The target, an HTH arsR-type domain-containing protein: MDIFSALADPNRRTIIEMLARKGQLSASDIYGRFNVSPPAVSQHLKILRDARLVSVEKKAQQRLYTINPDKFTELESWVRKLQDMWNVRFDRLEKVLSLEKGGKIWKKKI

The starting design, a minibinder of 80 residues: GKEEHKKQAKEFIETYEKIMKEPAKLDDLRVFIRGQLLKDKGIKAEAERGEKRRKEIHERLKEYLANGGSVDAARKALLQ

Computed backbone of the complex, before any changes:
Amino acid sequence: MDIFSALADPNRRTIIEMLARKGQLSASDIYGRFNVSPPAVSQHLKILRDARLVSVEKKAQQRLYTINPDKFTELESWVRKLQDMWNVRFDRLEKVLSLEKGGKIWKKKI
Amino acid sequence: GKEEHKKQAKEFIETYEKIMKEPAKLDDLRVFIRGQLLKDKGIKAEAERGEKRRKEIHERLKEYLANGGSVDAARKALLQ
């Protein structure tokens, strides 16, 4: 149910890419262009909607889906913060690995 | 002694290999979001630099420990 679980599935990432490229698609449009069964498409769209990564608009007798770009910007910022925490750990480890050579960090010339 | 150090070093190198899957998954997710959805053309190169850095650290860690470097110091740096 969390955002990372919603995007971990490669099928759901493909649906998001289709929506980003096409702008707006119905479930029927996604079914016809994505090799996933109709019940699986509906479940994927529910998961994406519950995570607020897509929005749904009811128009006539169709449900039309779009990505939520502001939500993706917020998600990317949070993921970058996690990366920054790893970068701090790598910085500390690199310092330890360099201490036996006079405290200098060796650079490859390539 | 030397055999205990080699065992501890091997175990920590294996730990590093497992742990590095996490920032790799974060890189993949950032490339998808920034590259595909937000059209950031530089994010793939950033992720490639991160992967290269982790591979370089991996090789330097093996050398450091093979030369008798402290397993405990390396573990503390990475896991705290």
């Amino acid at each position: 149910m969390d955002i990372f679980s919603a995007l971990a599935d490669p099928n759901r990432r493909t649906i998001i890419e289709m929506l980003a490229r096409k702008g707006q698609l119905s479930a029927s449009d996604i079914y016809g262009r994505f090799n996933v069964s109709p019940p699986a498409v509906s479940q994927h769209l529910k998961i994406l909607r519950d995570a607020r990564l897509v929005s749904v608009e009811k128009k006539a007798q169709q449900r039309l889906y779009t990505i939520n770009p502001d939500k993706f910007t917020e998600l990317e910022s949070w993921v970058r913060k996690l990366q920054d925490m790893w970068n701090v750990r790598f910085d500390r480890l690199e310092k330890v690995l360099s201490l036996e050579k006079g405290g200098k960090i060796w650079k490859k010339k390539i | 002694g030397k055999e205990e150090h080699k065992k501890q070093a091997k175990e920590f190198i294996e730990t590093y290999e497992k742990i590095m899957k996490e920032p790799a998954k974060l890189d993949d997710l950032r490339v998808f979001i920034r590259g595909q959805l937000l059209k950031d053309k530089g994010i793939k190169a950033e992720a490639e630099r991160g992967e290269k850095r982790r591979k370089e650290i991996h090789e330097r860690l093996k050398e450091y420990l093979a030369n008798g470097g402290s397993v405990d110091a390396a573990r503390k740096a990475l896991l705290q």

The site was mostly helical. The binder's first helix lay against a nonpolar patch that included target Phe4, Leu7, Ile16, Phe72, Leu75 and Val79, with the charged Glu76 and Arg80 alongside, and it also reached target Trp86 and Phe90. The second and third binder helices covered the stretch around target Phe90, Leu93 and Leu97. All structures and outcomes here were computed rather than measured, with a model's rating of the interface used to judge each replacement.

## Variant 1: p.Asp27Asn

Binder Asp27, in the first helix, formed a hydrogen bond to target Gln83. Replacing it with asparagine left the prediction about level, and the starting design was kept. Asn27 made the same bond, which suggested that this contact did not need a negative charge.

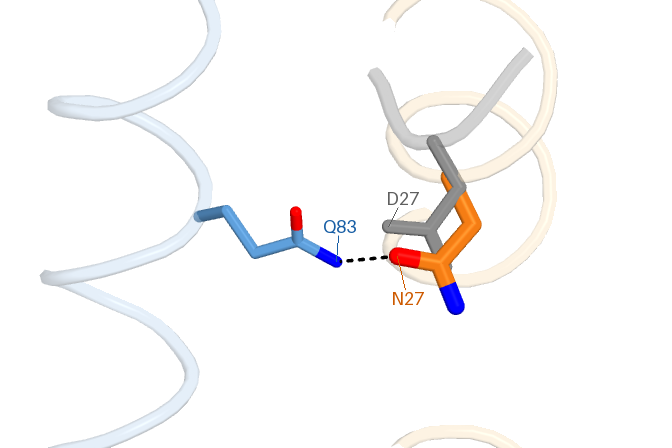
The p.Asp27Asn replacement beside target Gln83, with the old side chain in gray, the new one in orange and the target in blue. In every panel, a dashed line is a polar contact in that particular model; the text goes by what most predictions agree on, which may be fewer bonds.

## Variant 2: p.Glu22Lys

This replacement reversed the charge of binder Glu22, a first-helix residue resting against target Trp86. The variant was neither superior nor inferior by the score and was set aside. Lys22 also lay against Trp86, probably because both side chains offer methylene groups to the ring.

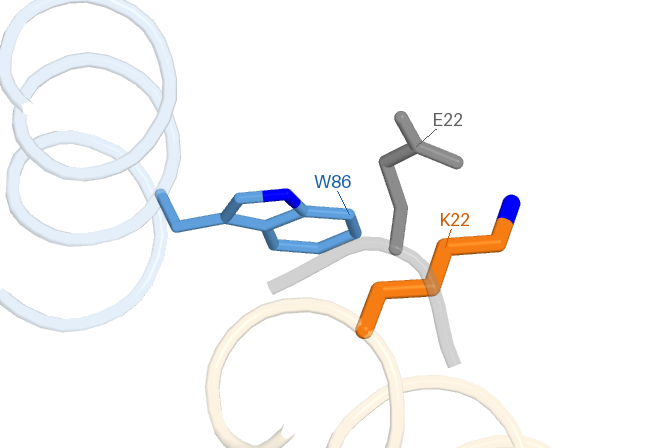
The p.Glu22Lys replacement next to target Trp86.

## Variant 3: p.Arg30Met

Binder Arg30, in the first helix, formed a salt bridge with target Glu76 and touched Val79 and Arg80, placing two positive charges close together. With methionine there, the variant came out ahead in the prediction and became the best design so far.

Met30 contacted target Glu76, Val79, Arg80 and Gln83. A long, neutral side chain plausibly preserved the packing while relieving repulsion from Arg80, a benefit that seemed to outweigh the lost salt bridge.

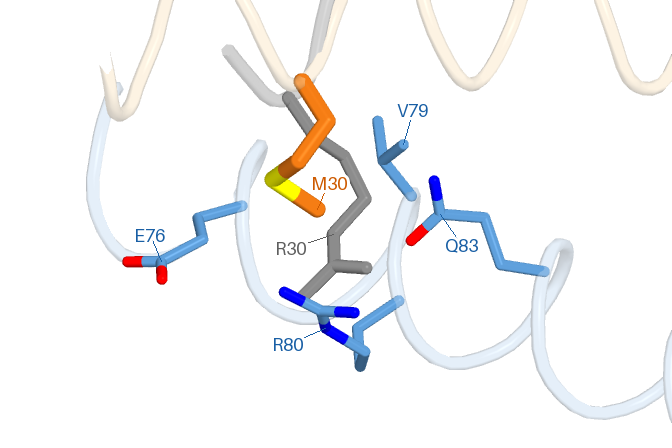
The p.Arg30Met replacement among target Glu76, Val79, Arg80 and Gln83.

## Variant 4: p.Glu22Lys

Binder Glu22, still against target Trp86, was again changed to lysine, now in the design carrying Met30. The result roughly matched the best design so far, and glutamate stayed. Lysine kept the Trp86 contact, so the sign of this charge appeared unimportant in either background.

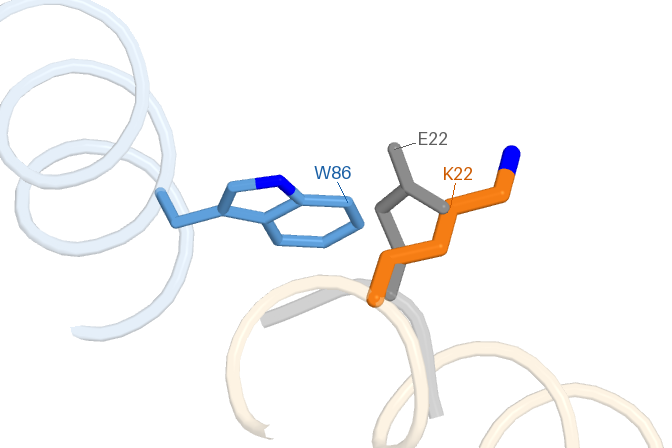
Target Trp86 with the p.Glu22Lys replacement.

## Variant 5: p.Ile43Thr

Binder Ile43, in the second helix, only grazed target Arg80. The variant with the smaller, more polar threonine was inferior by the score and was dropped. Thr43 had no lasting contact with the target. So marginal a contact hardly explained the loss, although isoleucine may have helped support the binder's own fold.

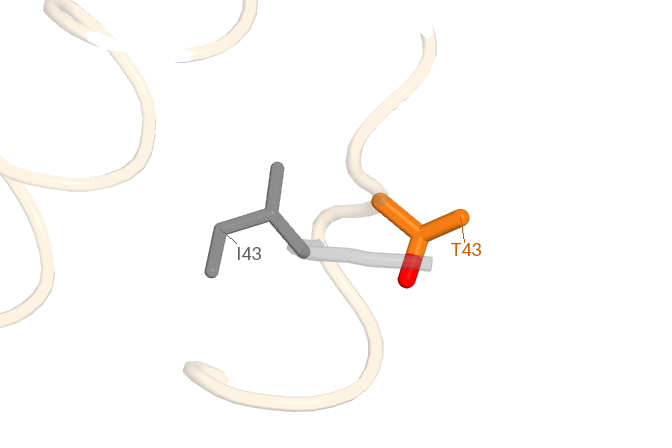
The p.Ile43Thr replacement, with the earlier binder overlaid on the new pose and no target residue near enough to draw.

## Variant 6: p.Pro23Gln

Binder Pro23 sat in the first helix against target Trp86 and Phe90. Glutamine in its place proved superior by the score and joined Met30 in the best design so far.

Gln23 touched the same two rings. Elsewhere, binder Ile19 reached target Phe90, binder Leu29 reached target Leu75, and binder Arg60 gained a salt bridge with target Glu94, while binder Glu22 left Trp86. Proline restricts the backbone and lacks the amide hydrogen used in helical bonding, so removing it may have let the helix settle more favorably.

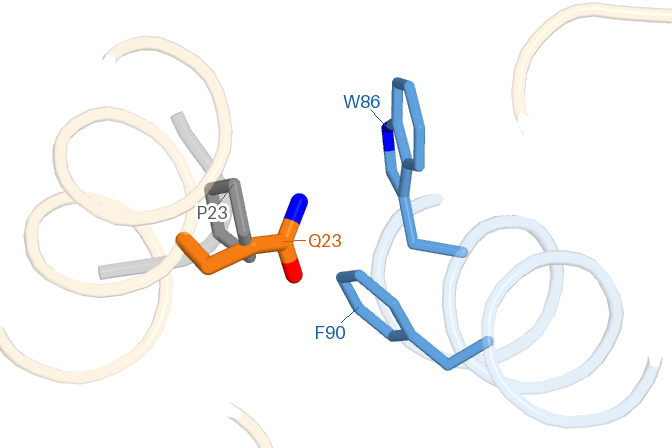
The p.Pro23Gln replacement against target Trp86 and Phe90.

## Variant 7: p.Asp72Ala

Binder Asp72, in the third helix, had no consistent partner on the target. Trimming it to alanine made no appreciable difference to the prediction, and the change was not retained. Ala72 likewise stayed clear of the target, as expected of a position outside the interface.

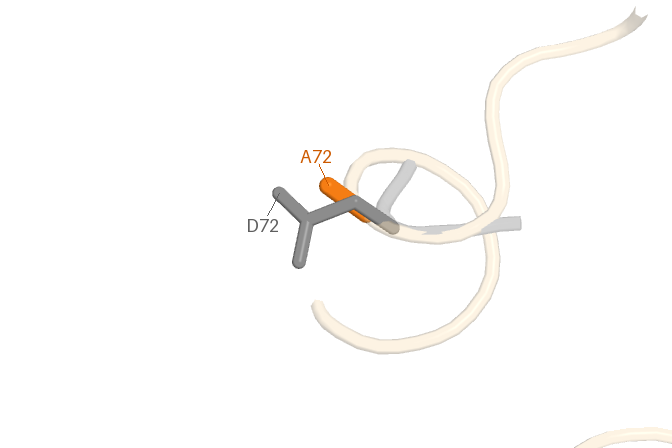
The p.Asp72Ala replacement, with no target residue close enough to show.

## Variant 8: p.Ile19Met

In the first helix, binder Ile19 leaned on target Trp86 and Phe90. The methionine variant came out about even with the best design so far, which stood. Met19 met both rings, though binder Leu78 lost touch with target Leu93. Either nonpolar side chain seemed able to cover this aromatic surface.

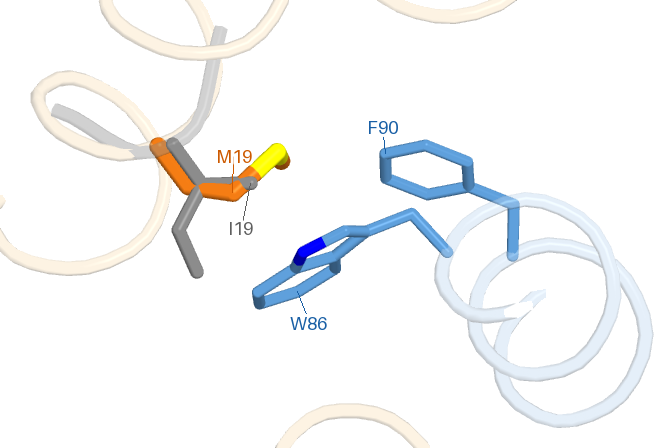
Target Trp86 and Phe90 beside the p.Ile19Met replacement.

## Variant 9: p.Leu78Arg

Binder Leu78, in the third helix, nestled among target Trp86, Arg89, Phe90 and Leu93 and had a backbone hydrogen bond with Arg89. With arginine there, the variant came out far behind in the prediction and was discarded.

Arg78 kept only the backbone bond. Binder Leu79 picked up contacts with target Arg89 and Phe90, but binder Asp28, Ile57 and Ala77 lost interactions with target Arg13, Phe90 and Arg92, respectively. A positive charge was probably poorly suited to a largely nonpolar patch already bordered by arginine.

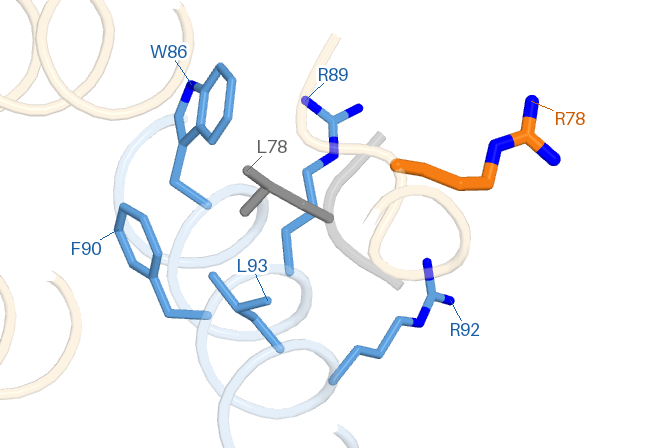
The p.Leu78Arg replacement with target Trp86, Arg89, Phe90, Arg92 and Leu93.

## Variant 10: p.Met30Ile

Binder Met30, which at this stage spanned target Glu76, Val79 and Arg80, was changed to isoleucine. The variant was markedly inferior by the score, so methionine remained.

Ile30 reached only Val79, and binder Leu29 lost its own contact with that target residue. Nonpolar character alone was apparently insufficient. Arginine had offered reach with an awkward charge, and the shorter, beta-branched isoleucine offered neutrality without reach, whereas methionine was both long and neutral.

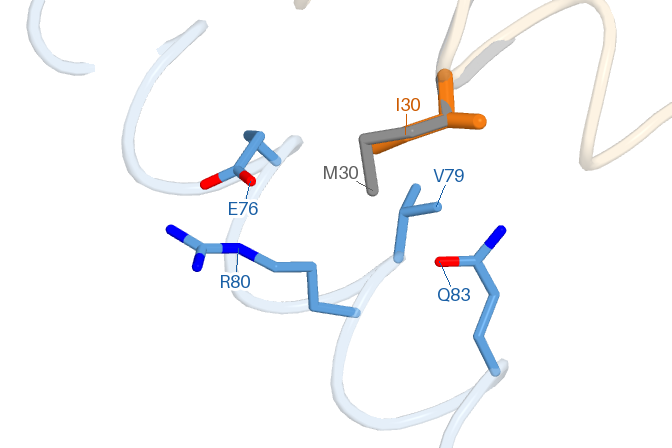
The p.Met30Ile replacement near target Glu76, Val79, Arg80 and Gln83.

## Variant 11: p.Tyr64Trp

Binder Tyr64, in the second helix, lay over target Val96, Leu97 and Glu100. Enlarging it to tryptophan left the score essentially unchanged, and tyrosine was kept. Trp64 preserved those contacts and added target Lys101. The extra contact, probably exposed to solvent at the rim of the site, seemed to be worth little.

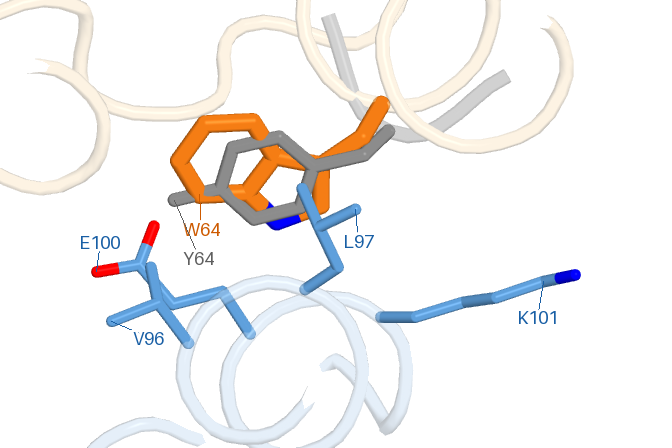
The p.Tyr64Trp replacement alongside target Val96, Leu97, Glu100 and Lys101.

## Variant 12: p.Tyr16Phe

Binder Tyr16, in the first helix, touched target Phe90 and Leu93. The phenylalanine variant roughly tied with the best design so far and was not adopted. Phe16 had the same partners, suggesting that the ring supplied the contact and the hydroxyl added little.

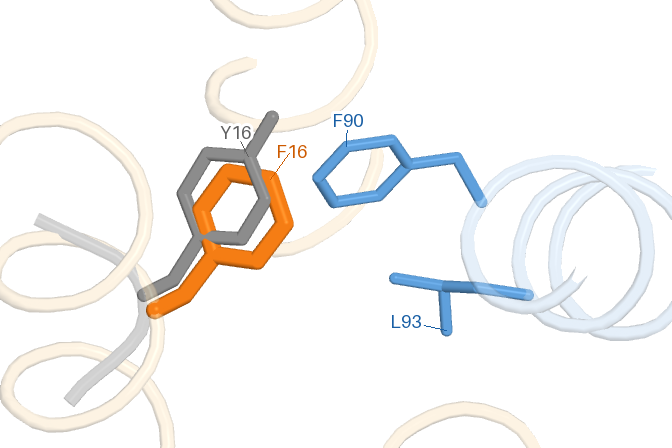
The p.Tyr16Phe replacement facing target Phe90 and Leu93.

## Variant 13: p.Leu37Tyr

At the end of the first helix, binder Leu37 rested on target Ile16 and Phe72. Tyrosine put the variant behind in the prediction, and leucine stayed.

Tyr37 contacted target Ile67 and Pro69 instead. Binder Gln36 gained a contact with target Glu17, while binder Leu29 parted from target Leu75. The larger, rigid ring may not have fitted where leucine had been, and its new partners apparently did not compensate.

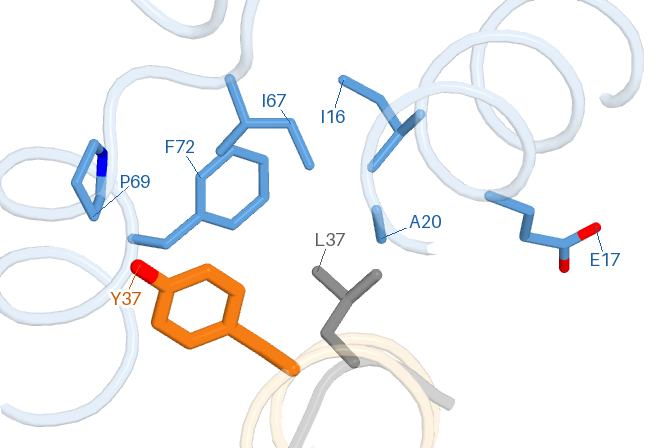
The p.Leu37Tyr replacement amid target Ile16, Glu17, Ala20, Ile67, Pro69 and Phe72.

## Variant 14: p.Leu78Tyr

Binder Leu78, seated against target Trp86, Arg89, Phe90 and Leu93, was this time exchanged for tyrosine. By the score the variant was on a par with the best design so far, so leucine was retained.

Tyr78 covered the same residues without the backbone hydrogen bond, and binder Ile19, Leu26 and Ile57 lost some packing. Arginine had kept that bond but lost the side-chain contacts, so the comparison pointed to packing as the main contribution of this position.

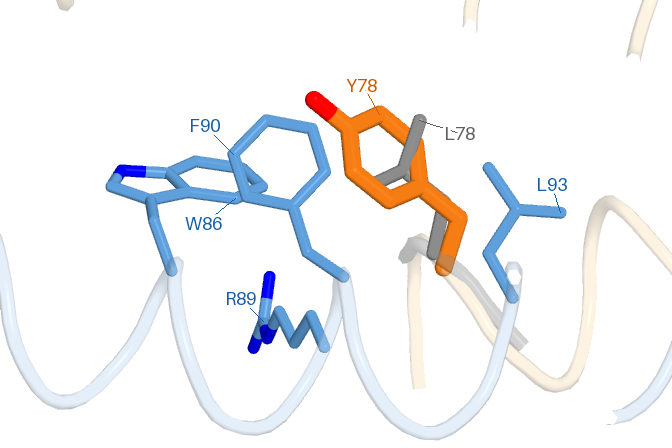
The p.Leu78Tyr replacement among target Trp86, Arg89, Phe90 and Leu93.

## Variant 15: p.Ala74Trp

Binder Ala74, in the third helix, just brushed target Leu93 and Val96. The much larger tryptophan came out neither ahead nor behind in the prediction and was not carried forward.

Trp74 lay against target Leu93, Val96 and Leu97, and binder Arg53 gained packing with target Glu94. However, binder Arg60 lost its polar links to target Glu94 and Ser98. The gains and losses may have cancelled.

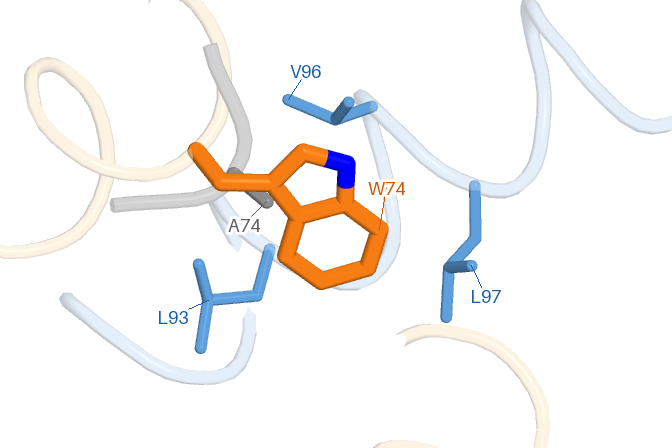
The p.Ala74Trp replacement by target Leu93, Val96 and Leu97.

## Variant 16: p.Leu38Met

Binder Leu38, in the loop after the first helix, made no persistent contact with the target. The methionine variant was superior by the score and became the best design so far, keeping Gln23 and Met30.

Met38 had no stable target contact either. Nearby, binder Phe32, Ile33 and Gln36 gained contacts with target Leu7, Phe72 and Ile16, respectively, while binder Leu29 left target Leu75 and binder Leu37 left target Ile16. Direct contact did not explain the gain, but the loop may have altered how the adjoining helix was seated.

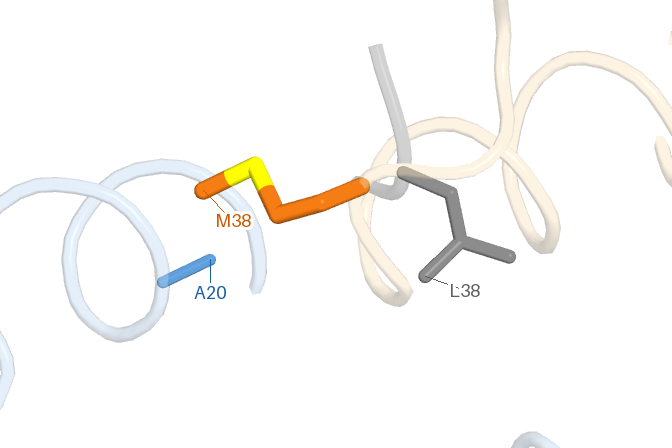
The p.Leu38Met replacement with target Ala20.

## Variant 17: p.Arg53His

Binder Arg53, in the second helix, touched target Phe90 and formed salt bridges with Asp91 and Glu94. Histidine gave much the same predicted result, and arginine was left in place.

His53 made only a hydrogen bond to target Glu94. Binder Leu79 gained a backbone bond with target Arg89, and binder Arg60 drew away from target Leu97. The salt bridges may have contributed little overall, as is common where water competes for charged groups.

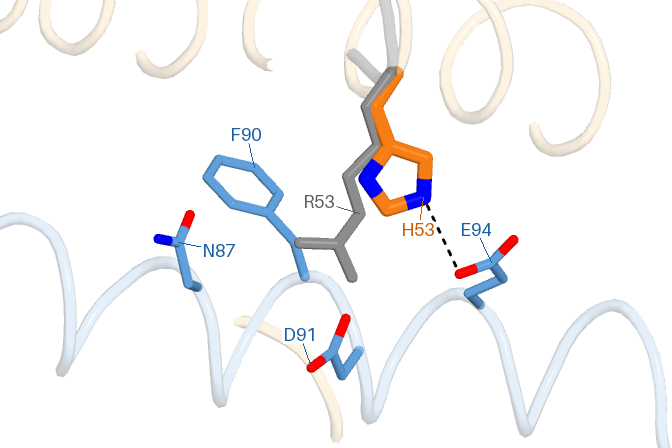
The p.Arg53His replacement near target Asn87, Phe90, Asp91 and Glu94.

## Variant 18: p.Gln36Asn

Binder Gln36, in the first helix, lay against target Ile16 and Phe72. Shortening it to asparagine left the variant level by the score, and glutamine was kept.

Asn36 formed a hydrogen bond to target Glu17 instead. Binder Leu37 shifted from target Glu76 toward Ile16 and Glu17, binder Met38 reached Glu76, and binder Phe32 and Ile33 lost target Leu7 and Phe72, respectively. This region seemed to allow different arrangements of similar merit.

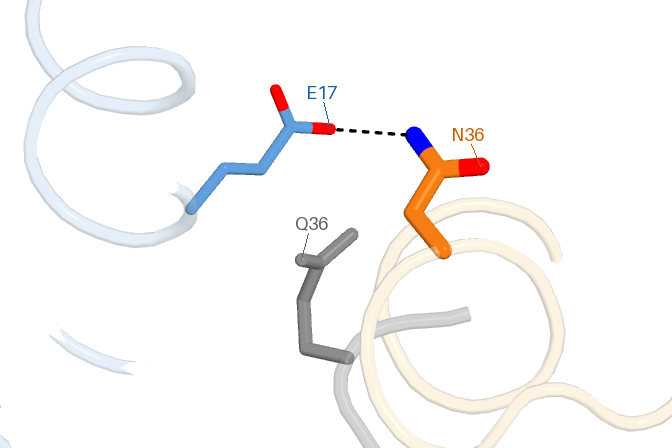
The p.Gln36Asn replacement beside target Glu17, with the earlier binder overlaid on the new pose.

## The resulting design

The best design overall was variant 16, carrying p.Pro23Gln/p.Arg30Met/p.Leu38Met. It came out far ahead of the start in the prediction, and its interface was modelled with confidence.

Its sequence: GKEEHKKQAKEFIETYEKIMKEQAKLDDLMVFIRGQLMKDKGIKAEAERGEKRRKEIHERLKEYLANGGSVDAARKALLQ

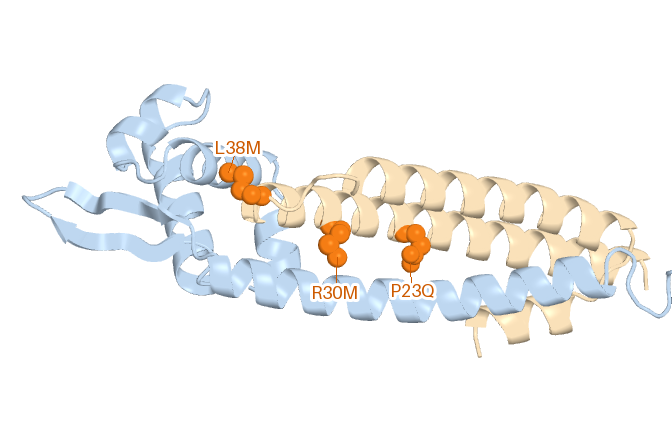
The whole final complex, with the target in pale blue, the binder in pale orange and side chains that differ from the start as orange spheres.

## What the predictions favored

The predictions favored broad nonpolar coverage of two patches. Binder Leu26, Leu29, Met30, Phe32, Ile33 and Leu37 covered the one around target Phe4, Leu7, Ile16, Phe72 and Val79. Binder Tyr16, Ile19, Gln23, Ile57 and Leu78 covered target Trp86, Phe90 and Leu93, with binder Leu61 and Tyr64 extending to target Leu97. Several of these positions were never varied, so their roles rested on modelled contacts alone.

The clearest preferences in the binder were for a long, unbranched, neutral side chain at position 30 and a sizeable uncharged one, leucine or tyrosine, at 78. Glutamine was favored over proline at 23, and leucine over tyrosine at 37. Even with little or no direct contact, methionine was preferred to leucine at 38 and isoleucine to threonine at 43. Either ring tested served at 16 and 64, and either nonpolar chain at 19, while altering the charge at 22, 27, 53 or 72, or adding bulk at 74, brought no predicted benefit.

The choices the predictions argued against were, above all, arginine at 78 and the short, branched isoleucine at 30, followed by tyrosine at 37 and threonine at 43.